The binder covers a largely hydrophobic patch on a DUF1877 family protein from Cyanobacteriota, along with a neighboring stretch of aromatic and acidic side chains. It is a 65-residue minibinder whose first two helices lie on the patch while the third reaches the acidic stretch. Every structure and binding effect here is computed, not measured.

Target sequence: MGIILELKQVSPYLLEKLKEYPDFVELFLDAKYLPDSPFWHEFTINPDDSDDVEWFNEFTNLAAETLERLIKEKPDEFEKLKEDIPLIIAEGKAKYLDIDKTWRPMIFLLTGYDFYDEYVHQMGLIVSKNQQDNLPLINAVFGGKGIEYYAGDMPLLYLTADEVKKIAEALSKFTQSMIRERLKFKGLKEDSYDHLLDYTYNSLVRYYQDAAEKGNAMFLDFG

Starting binder: MSDDDEEDKAFAKAFYDFVNGKSGKPKSVELKIKILSKMVEILENSPRGKRKNKERKFIDKKLKK

Folding the sequences together gives this model.
């Protein structure tokens, strides 16, 4: 199994609350599996398939189980955050962007820097050190600061609303023509990257633009 | 706890300090890429990685089948 990246918008208000009460990040993330969430619109659950039923029941119960545990284990924090729980659930249910393992080739397309792994190795990419350092663009897939919400685990990365706006602006200046030039520099045929360009890159740009228009921050959830 | 678990926790702490500006090291594209390589090695066996593996197996079943 490879590591995937999911992007999730969050309001600036809720970002600051979750930074102050990081144990409630898990509730925000679990809310996407609630049965009325857009997450389930892409799947058909077969009631005669016991694996489907088991997965559906396990996932759809995660938010309730997490909330019950937080109430029991963190009662003082729950009382302080009690009025925000409906917002955590509502924003947590909202549509996220799943770019799977494409964050690896996306780093090259966005920054011109090569990341040596199975995707990049298969493409034979070597990044010239003469390429301009594009820190705002790499932050689109490998964001700025972190929240530790599992003790001793890797942090959840986040970008502030201001950082999201700057990234959306940088993406608007990064054209399809510039991407095609990077593909030519790499020596790959354009049709080898057409699916990555037409599907994942455009989805990434649109998601950042939508977040910037709404004044939202962003979580970057590697896993 | 295994030696691998202790190493993973130490890296998670170092990574947290780096991304939050506490390490003193400058953030460059090259440094971020090197850190991503180490992150890949660690996440698969972490509590978050195991949760994501469950989800990914379900998604792969429903979308690739």
């Amino acid at each position: 199994m490879g590591i995937i990246l999911e992007l999730k918008q969050v309001s600036p208000y809720l970002l600051e609350k979750l930074k102050e009460y990081p144990d409630f990040v898990e509730l925000f993330l679990d809310a996407k599996y609630l049965p009325d969430s857009p997450f389930w619109h892409e799947f058909t659950i077969n009631p005669d398939d016991s694996d489907d039923v088991e997965w559906f029941n396990e996932f759809t119960n995660l938010a309730a189980e997490t909330l019950e545990r937080l109430i029991k284990e963190k009662p003082d924090e729950f009382e302080k955050l009690k009025e925000d729980i409906p917002l955590i659930i509502a924003e947590g249910k909202a549509k996220y962007l799943d770019i799977d393992k494409t964050w690896r080739p996306m780093i090259f397309l966005l920054t011109g820097y090569d990341f040596y792994d199975e995707y990049v190795h298969q493409m034979g990419l070597i990044v010239s050190k003469n390429q301009q350092d594009n820190l705002p663009l790499i932050n689109a897939v490998f964001g700025g600061k972190g929240i530790e919400y599992y003790a001793g685990d890797m942090p959840l990365l986040y970008l502030t609303a201001d950082e999201v706006k700057k990234i959306a602006e940088a993406l608007s200046k990064f054209t399809q023509s510039m991407i095609r030039e990077r593909l030519k520099f790499k020596g790959l045929k354009e049709d080898s990257y057409d699916h990555l360009l037409d599907y994942t890159y455009n989805s990434l740009v649109r998601y950042y633009q939508d977040a910037a228009e709404k004044g939202n921050a962003m979580f970057l959830d590697f896993g | 706890m295994s030696d691998d678990d202790e190493e993973d926790k130490a890296f998670a702490k170092a990574f947290y300090d780096f991304v939050n500006g506490k390490s003193g090291k400058p953030k460059s594209v090259e440094l971020k890429i090197k850190i991503l390589s180490k992150m890949v090695e660690i996440l698969e066996n972490s509590p978050r990685g195991k949760r994501k593996n469950k989800e990914r197996k379900f998604i792969d079943k429903k979308l690739k089948k």

## Step 1: Position 52

Problem: What does the binder swap K52R do in helix 3?

Solution: Predicted affinity is higher, making this the current lead. Arginine keeps the salt bridge to target Asp221 and sheds lysine's contacts with target Glu6, Phe222 and Lys32. Less repulsion from Lys32 may explain the gain.

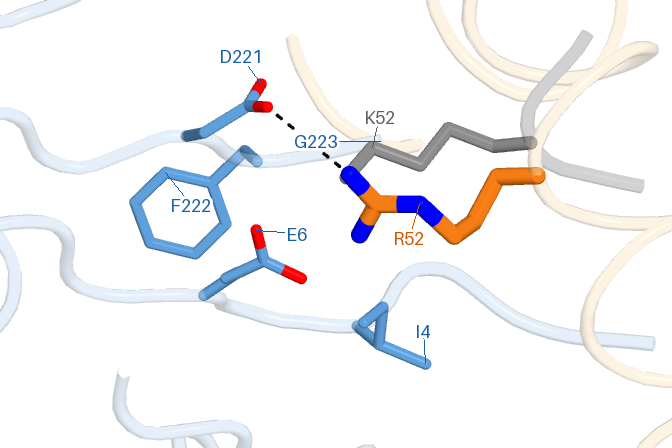
K52R near target Glu6 and Asp221, with the old side chain gray, the new orange and target residues blue. The close-ups each come from a single predicted structure, whose polar contacts are dashed; the discussion ignores those that don't recur across predictions.

## Step 2: Positions 36, 59, 61

Problem: How do L36I in helix 2 and I59T and K61R in helix 3 fare?

Solution: They score far below the current lead, with no reliable pose. Binder Leu36 normally touches target Trp103, Phe142 and Phe222, and binder Ile59 touches Phe39 and Phe43. Altered branching or added polarity may suit these rings poorly.

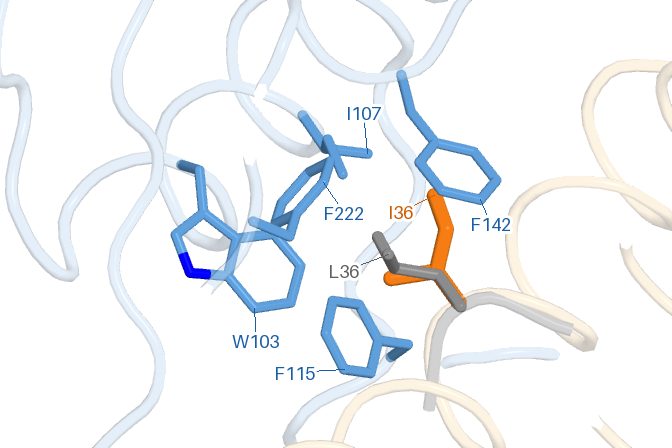
L36I among target Trp103, Phe142 and Phe222.

## Step 3: Positions 12, 56, 58

Problem: What about A12V in helix 1 with R56N and F58K in helix 3?

Solution: The design ranks higher, and all three swaps carry forward. Binder Lys58 trades aromatic packing for a salt bridge to target Glu58. The valine shifts from target Met154 to Gly152 and Asp153, while the asparagine keeps target Ile4 but loses arginine's salt bridges. No single swap can be credited.

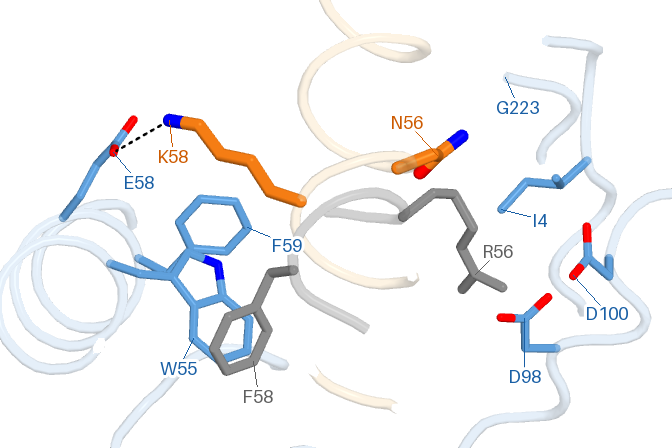
F58K and R56N near target Ile4, Glu58 and Asp100.

## Step 4: Positions 15, 57, 63

Problem: What happens with F15W in helix 1 plus K57L and L63R in helix 3?

Solution: Predicted binding is much weaker. Binder Phe15 touches target Phe142, Met154, Pro155 and Leu157, but the bulkier tryptophan retains only Met154. That loss may outweigh the arginine's new salt bridges to target Glu42 and Asp98.

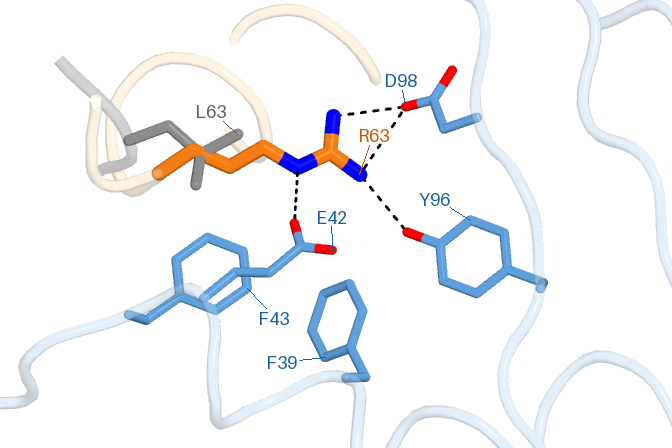
L63R beside target Glu42, Phe43 and Asp98.

## Step 5: Positions 19, 28, 30

Problem: Where do V19I in helix 1, S28T in a loop and E30A in helix 2 rank?

Solution: They rank far lower. In the current lead, binder Val19 rests against target Phe142, Lys145 and Leu157, and binder Glu30 against Tyr113. The variant's placement is too uncertain to reveal a cause.

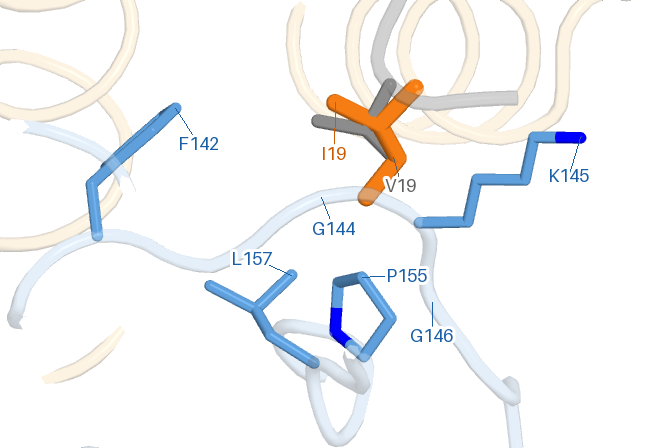
V19I near target Phe142, Lys145 and Leu157.

## Step 6: Positions 19, 48, 53

Problem: What follows from V19R with the helix 3 swaps R48L and N53I?

Solution: They are predicted to destabilize the complex greatly, and no clear pose emerges. Leucine cannot reproduce binder Arg48's salt bridges to target Asp153 and Asp221, and V19R puts charge at a largely nonpolar contact. Either could contribute.

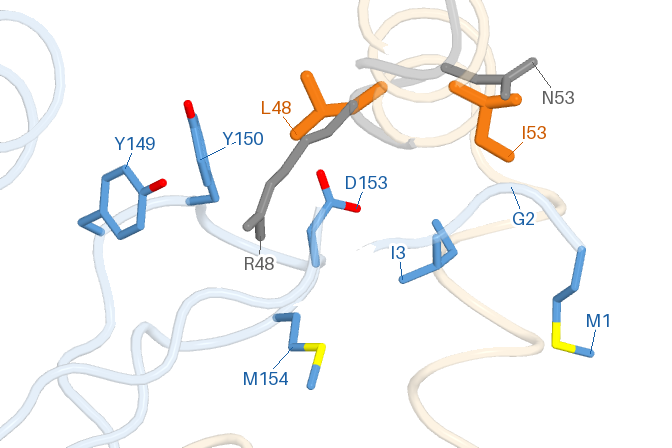
R48L and N53I near target Met1, Tyr149 and Asp153.

## Step 7: Positions 15, 18, 43

Problem: How do F15H and F18L in helix 1 combine with L43F in helix 2?

Solution: Predicted affinity is far lower, and the binding geometry is uncertain. Histidine makes position 15 more polar, while phenylalanine may crowd leucine's place against target Ile3, Met154 and Phe222.

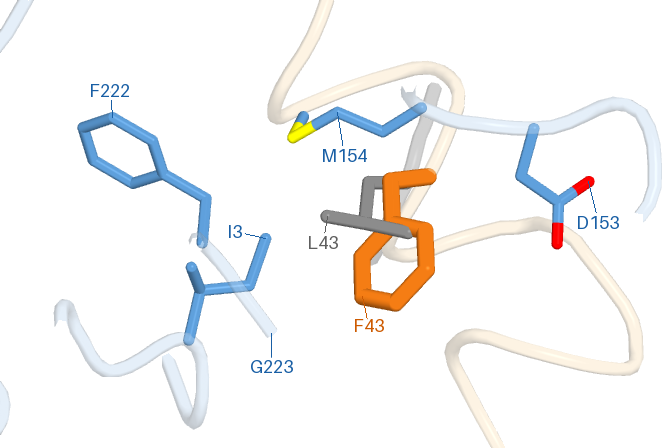
L43F among target Ile3, Met154 and Phe222.

## Step 8: Positions 30, 51, 55

Problem: What comes of E30A with R51L and E55R in helix 3?

Solution: This design scores above the current lead and replaces it. Binder Arg55 touches target Leu62 as well as Phe59, alanine keeps target Tyr113, and leucine loses a hydrogen bond to target Tyr150. Removing glutamates may suit this acidic target, though the swaps' effects are not separated.

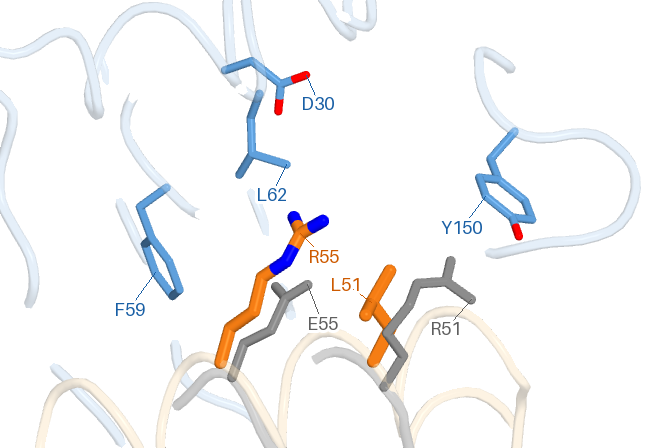
E55R and R51L near target Phe59, Leu62 and Tyr150.

## Step 9: Positions 16, 19, 39

Problem: What do Y16A and V19I in helix 1 do alongside M39Q in helix 2?

Solution: The variant ranks much lower. Alanine gives up tyrosine's contacts with target Glu148 and Pro155, and isoleucine finds no lasting partner, although glutamine still meets target Met154. Binder Phe15 also loses contacts, suggesting that helix 1 loosens.

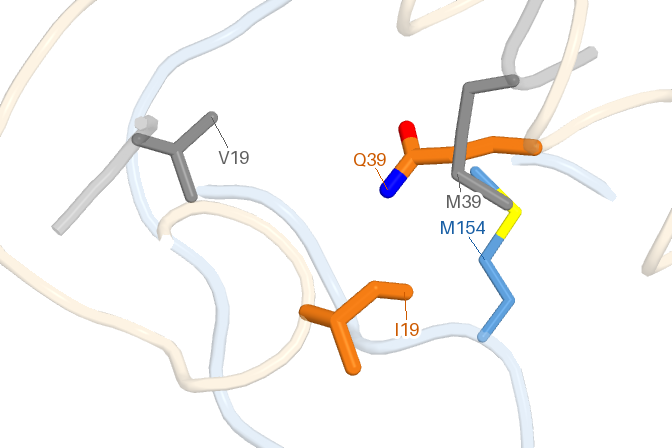
V19I and M39Q with target Met154, the old binder overlaid on the new pose.

## Step 10: Positions 29, 44, 65

Problem: How about V29L and E44L in helix 2 with K65N at the tail?

Solution: Predicted binding is far weaker, with no dependable pose. Leucine may overfill valine's site by target Tyr113, Leu135 and Ile138. The other swaps remove charges that pair with target Arg104, Asp49 and Asp52.

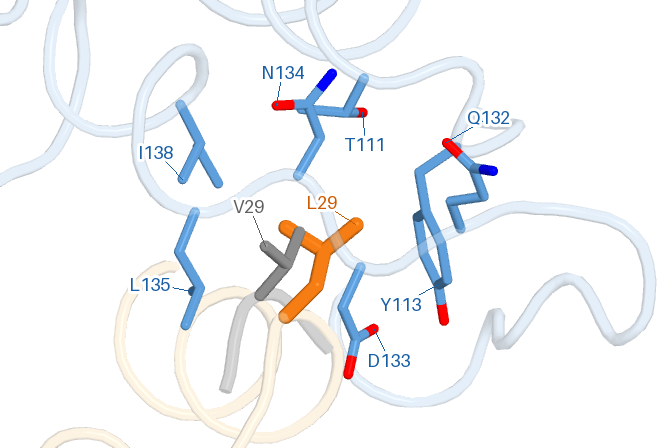
V29L among target Tyr113, Leu135 and Ile138.

## Step 11: Positions 36, 55, 63

Problem: What is the effect of L36V, R55V and L63M?

Solution: The trio scores far below the current lead and cannot be placed reliably. Valine may be too short to reach target Trp103 and Phe222 from binder position 36, or Phe59 and Leu62 from position 55.

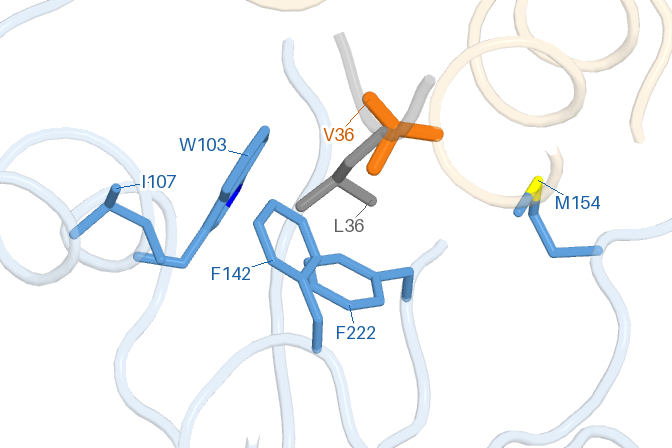
L36V near target Trp103, Phe142 and Phe222.

## Step 12: Positions 15, 52, 55

Problem: What if F15Y accompanies the reversions R52K and R55E?

Solution: Predicted affinity is much lower, and the pose is unresolved. Tyrosine adds a hydroxyl at a hydrophobic contact, and glutamate returns negative charge to an acidic neighborhood. Undoing step 1 may also contribute.

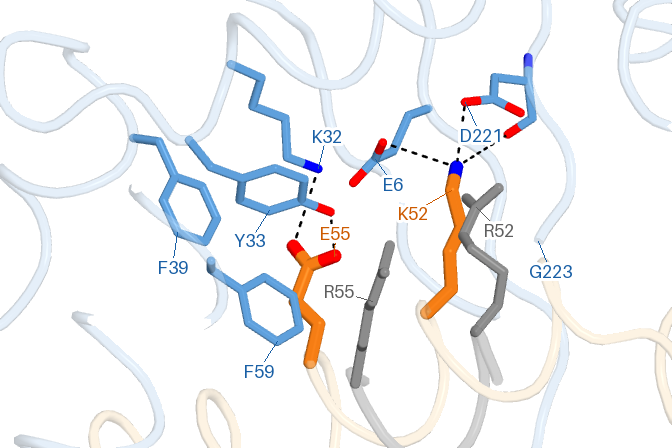
R52K and R55E near target Glu6, Phe59 and Asp221.

## Step 13: Positions 37, 40, 43

Problem: How does helix 2 respond to S37G, V40R and L43A?

Solution: The swaps are predicted to destabilize the complex sharply. Glycine loses target Phe115, arginine loses target Trp103, and alanine loses target Met154 and Phe222. The binder shifts, plausibly because its nonpolar face no longer fits.

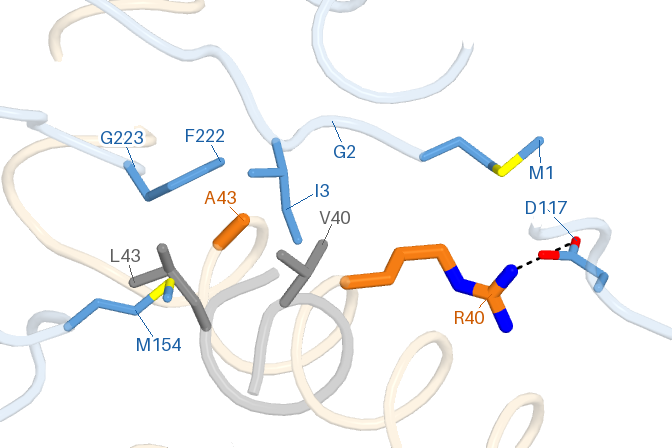
L43A and V40R near target Ile3, Met154 and Phe222.

## Step 14: Positions 44, 58, 59

Problem: Where do E44D, K58R and I59T leave the design?

Solution: It ranks lower. The shorter aspartate loses the salt bridge to target Arg104, and threonine loses target Phe59. Arginine's added bridge to target Glu54 apparently does not compensate.

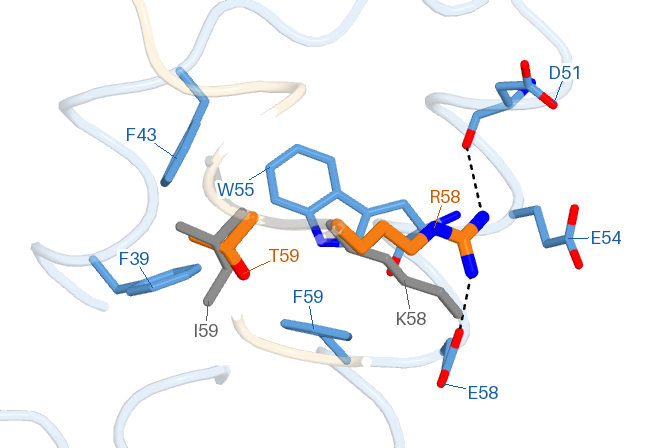
I59T and K58R near target Glu54, Glu58 and Phe59.

## Step 15: Positions 20, 30, 63

Problem: What do N20Q, A30S and L63M, one per helix, change?

Solution: Predicted binding is much weaker. Serine and methionine keep their target partners, Tyr113 and Phe43, but the longer glutamine loses asparagine's hydrogen bond to the backbone of target Gly146. That may unsettle helix 1, where binder Phe15 also loses packing.

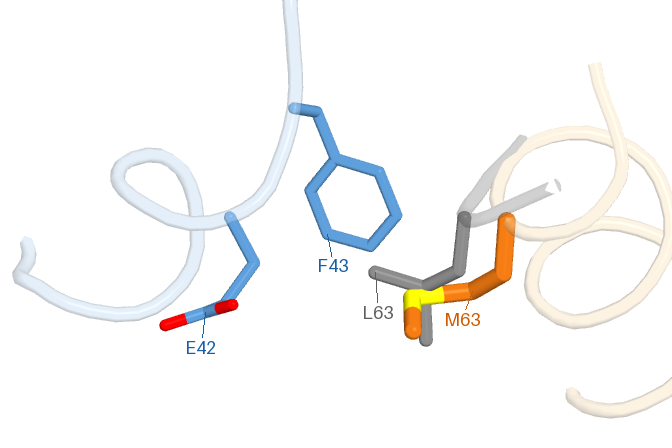
L63M beside target Glu42 and Phe43.

## Step 16: Positions 33, 48, 58

Problem: How does I33Q in helix 2 fare with R48W and K58R?

Solution: The set scores far below the current lead, without a trustworthy pose. Glutamine brings polarity to target Ile107, Tyr113 and Phe115, while tryptophan probably cannot match arginine's hydrogen bonds to target Tyr149 and the Met154 and Phe222 backbone.

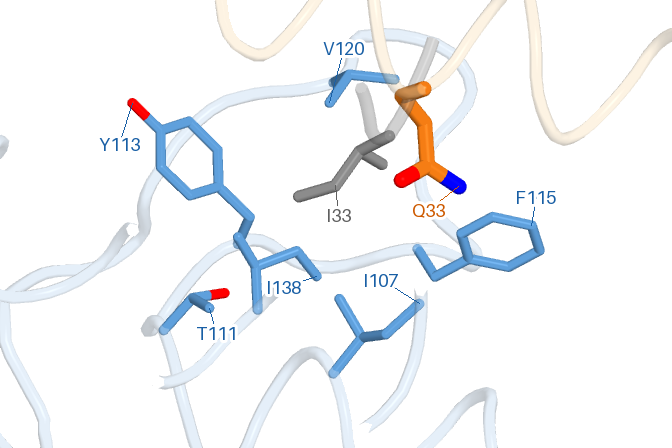
I33Q near target Ile107, Tyr113 and Phe115, the variant overlaid on the earlier pose.

## Step 17: Position 19

Problem: What does V19I do alone?

Solution: Predicted affinity is far lower. Isoleucine only grazes target Lys145 and Leu157, and both it and binder Phe15 lose target Phe142. The site seems too tight for an extra carbon, which may also help explain steps 5 and 9.

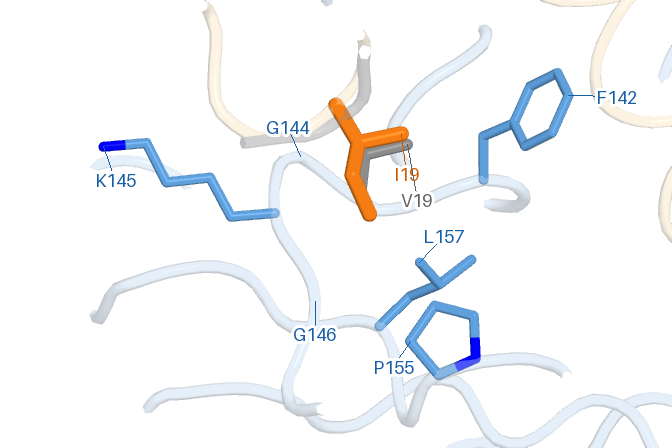
V19I beside target Phe142, Lys145 and Leu157.

## The final design

The best design comes from step 8 and ranks far higher than the start. It carries A12V, E30A, R51L, R52 from K52R, E55R, R56N and F58K.

Final binder: MSDDDEEDKAFVKAFYDFVNGKSGKPKSVALKIKILSKMVEILENSPRGKLRNKRNKKIDKKLKK

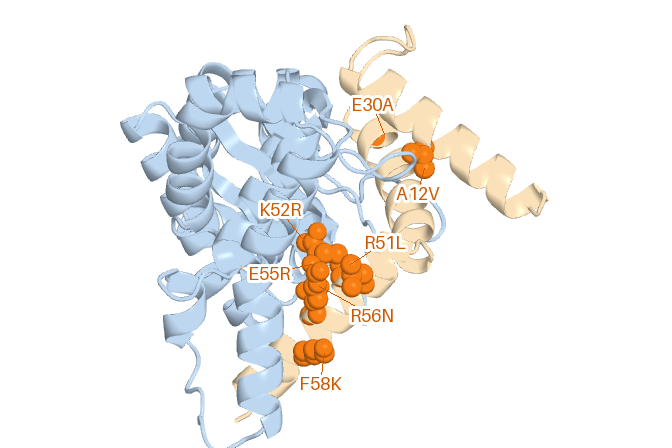
The final complex, with the target pale blue, the binder pale orange and changed side chains as orange spheres.

## What this target wants

The predictions favor a closely fitted hydrophobic face. Binder Phe15 and Val19 cover target Phe142 and Leu157, while binder Val29, Ile33, Leu36, Val40 and Leu43 span the patch from target Tyr113 to Ile3. Binder Asn20 and Arg48 supply hydrogen bonds to the target backbone.

Around that face, the models favor complementary charge: binder Glu44 for target Arg104, binder Arg52 for Glu6 and Asp221, and binder Lys58 for Glu58. Binder Arg55, Ile59 and Leu63 add packing on the aromatic stretch.

The predictions argue against enlarging binder Val19, resizing or adding polarity to the hydrophobic face, and giving up the backbone hydrogen bonds. Only K52R and V19I are tested alone, so the other preferences are inferred from grouped swaps and modelled contacts.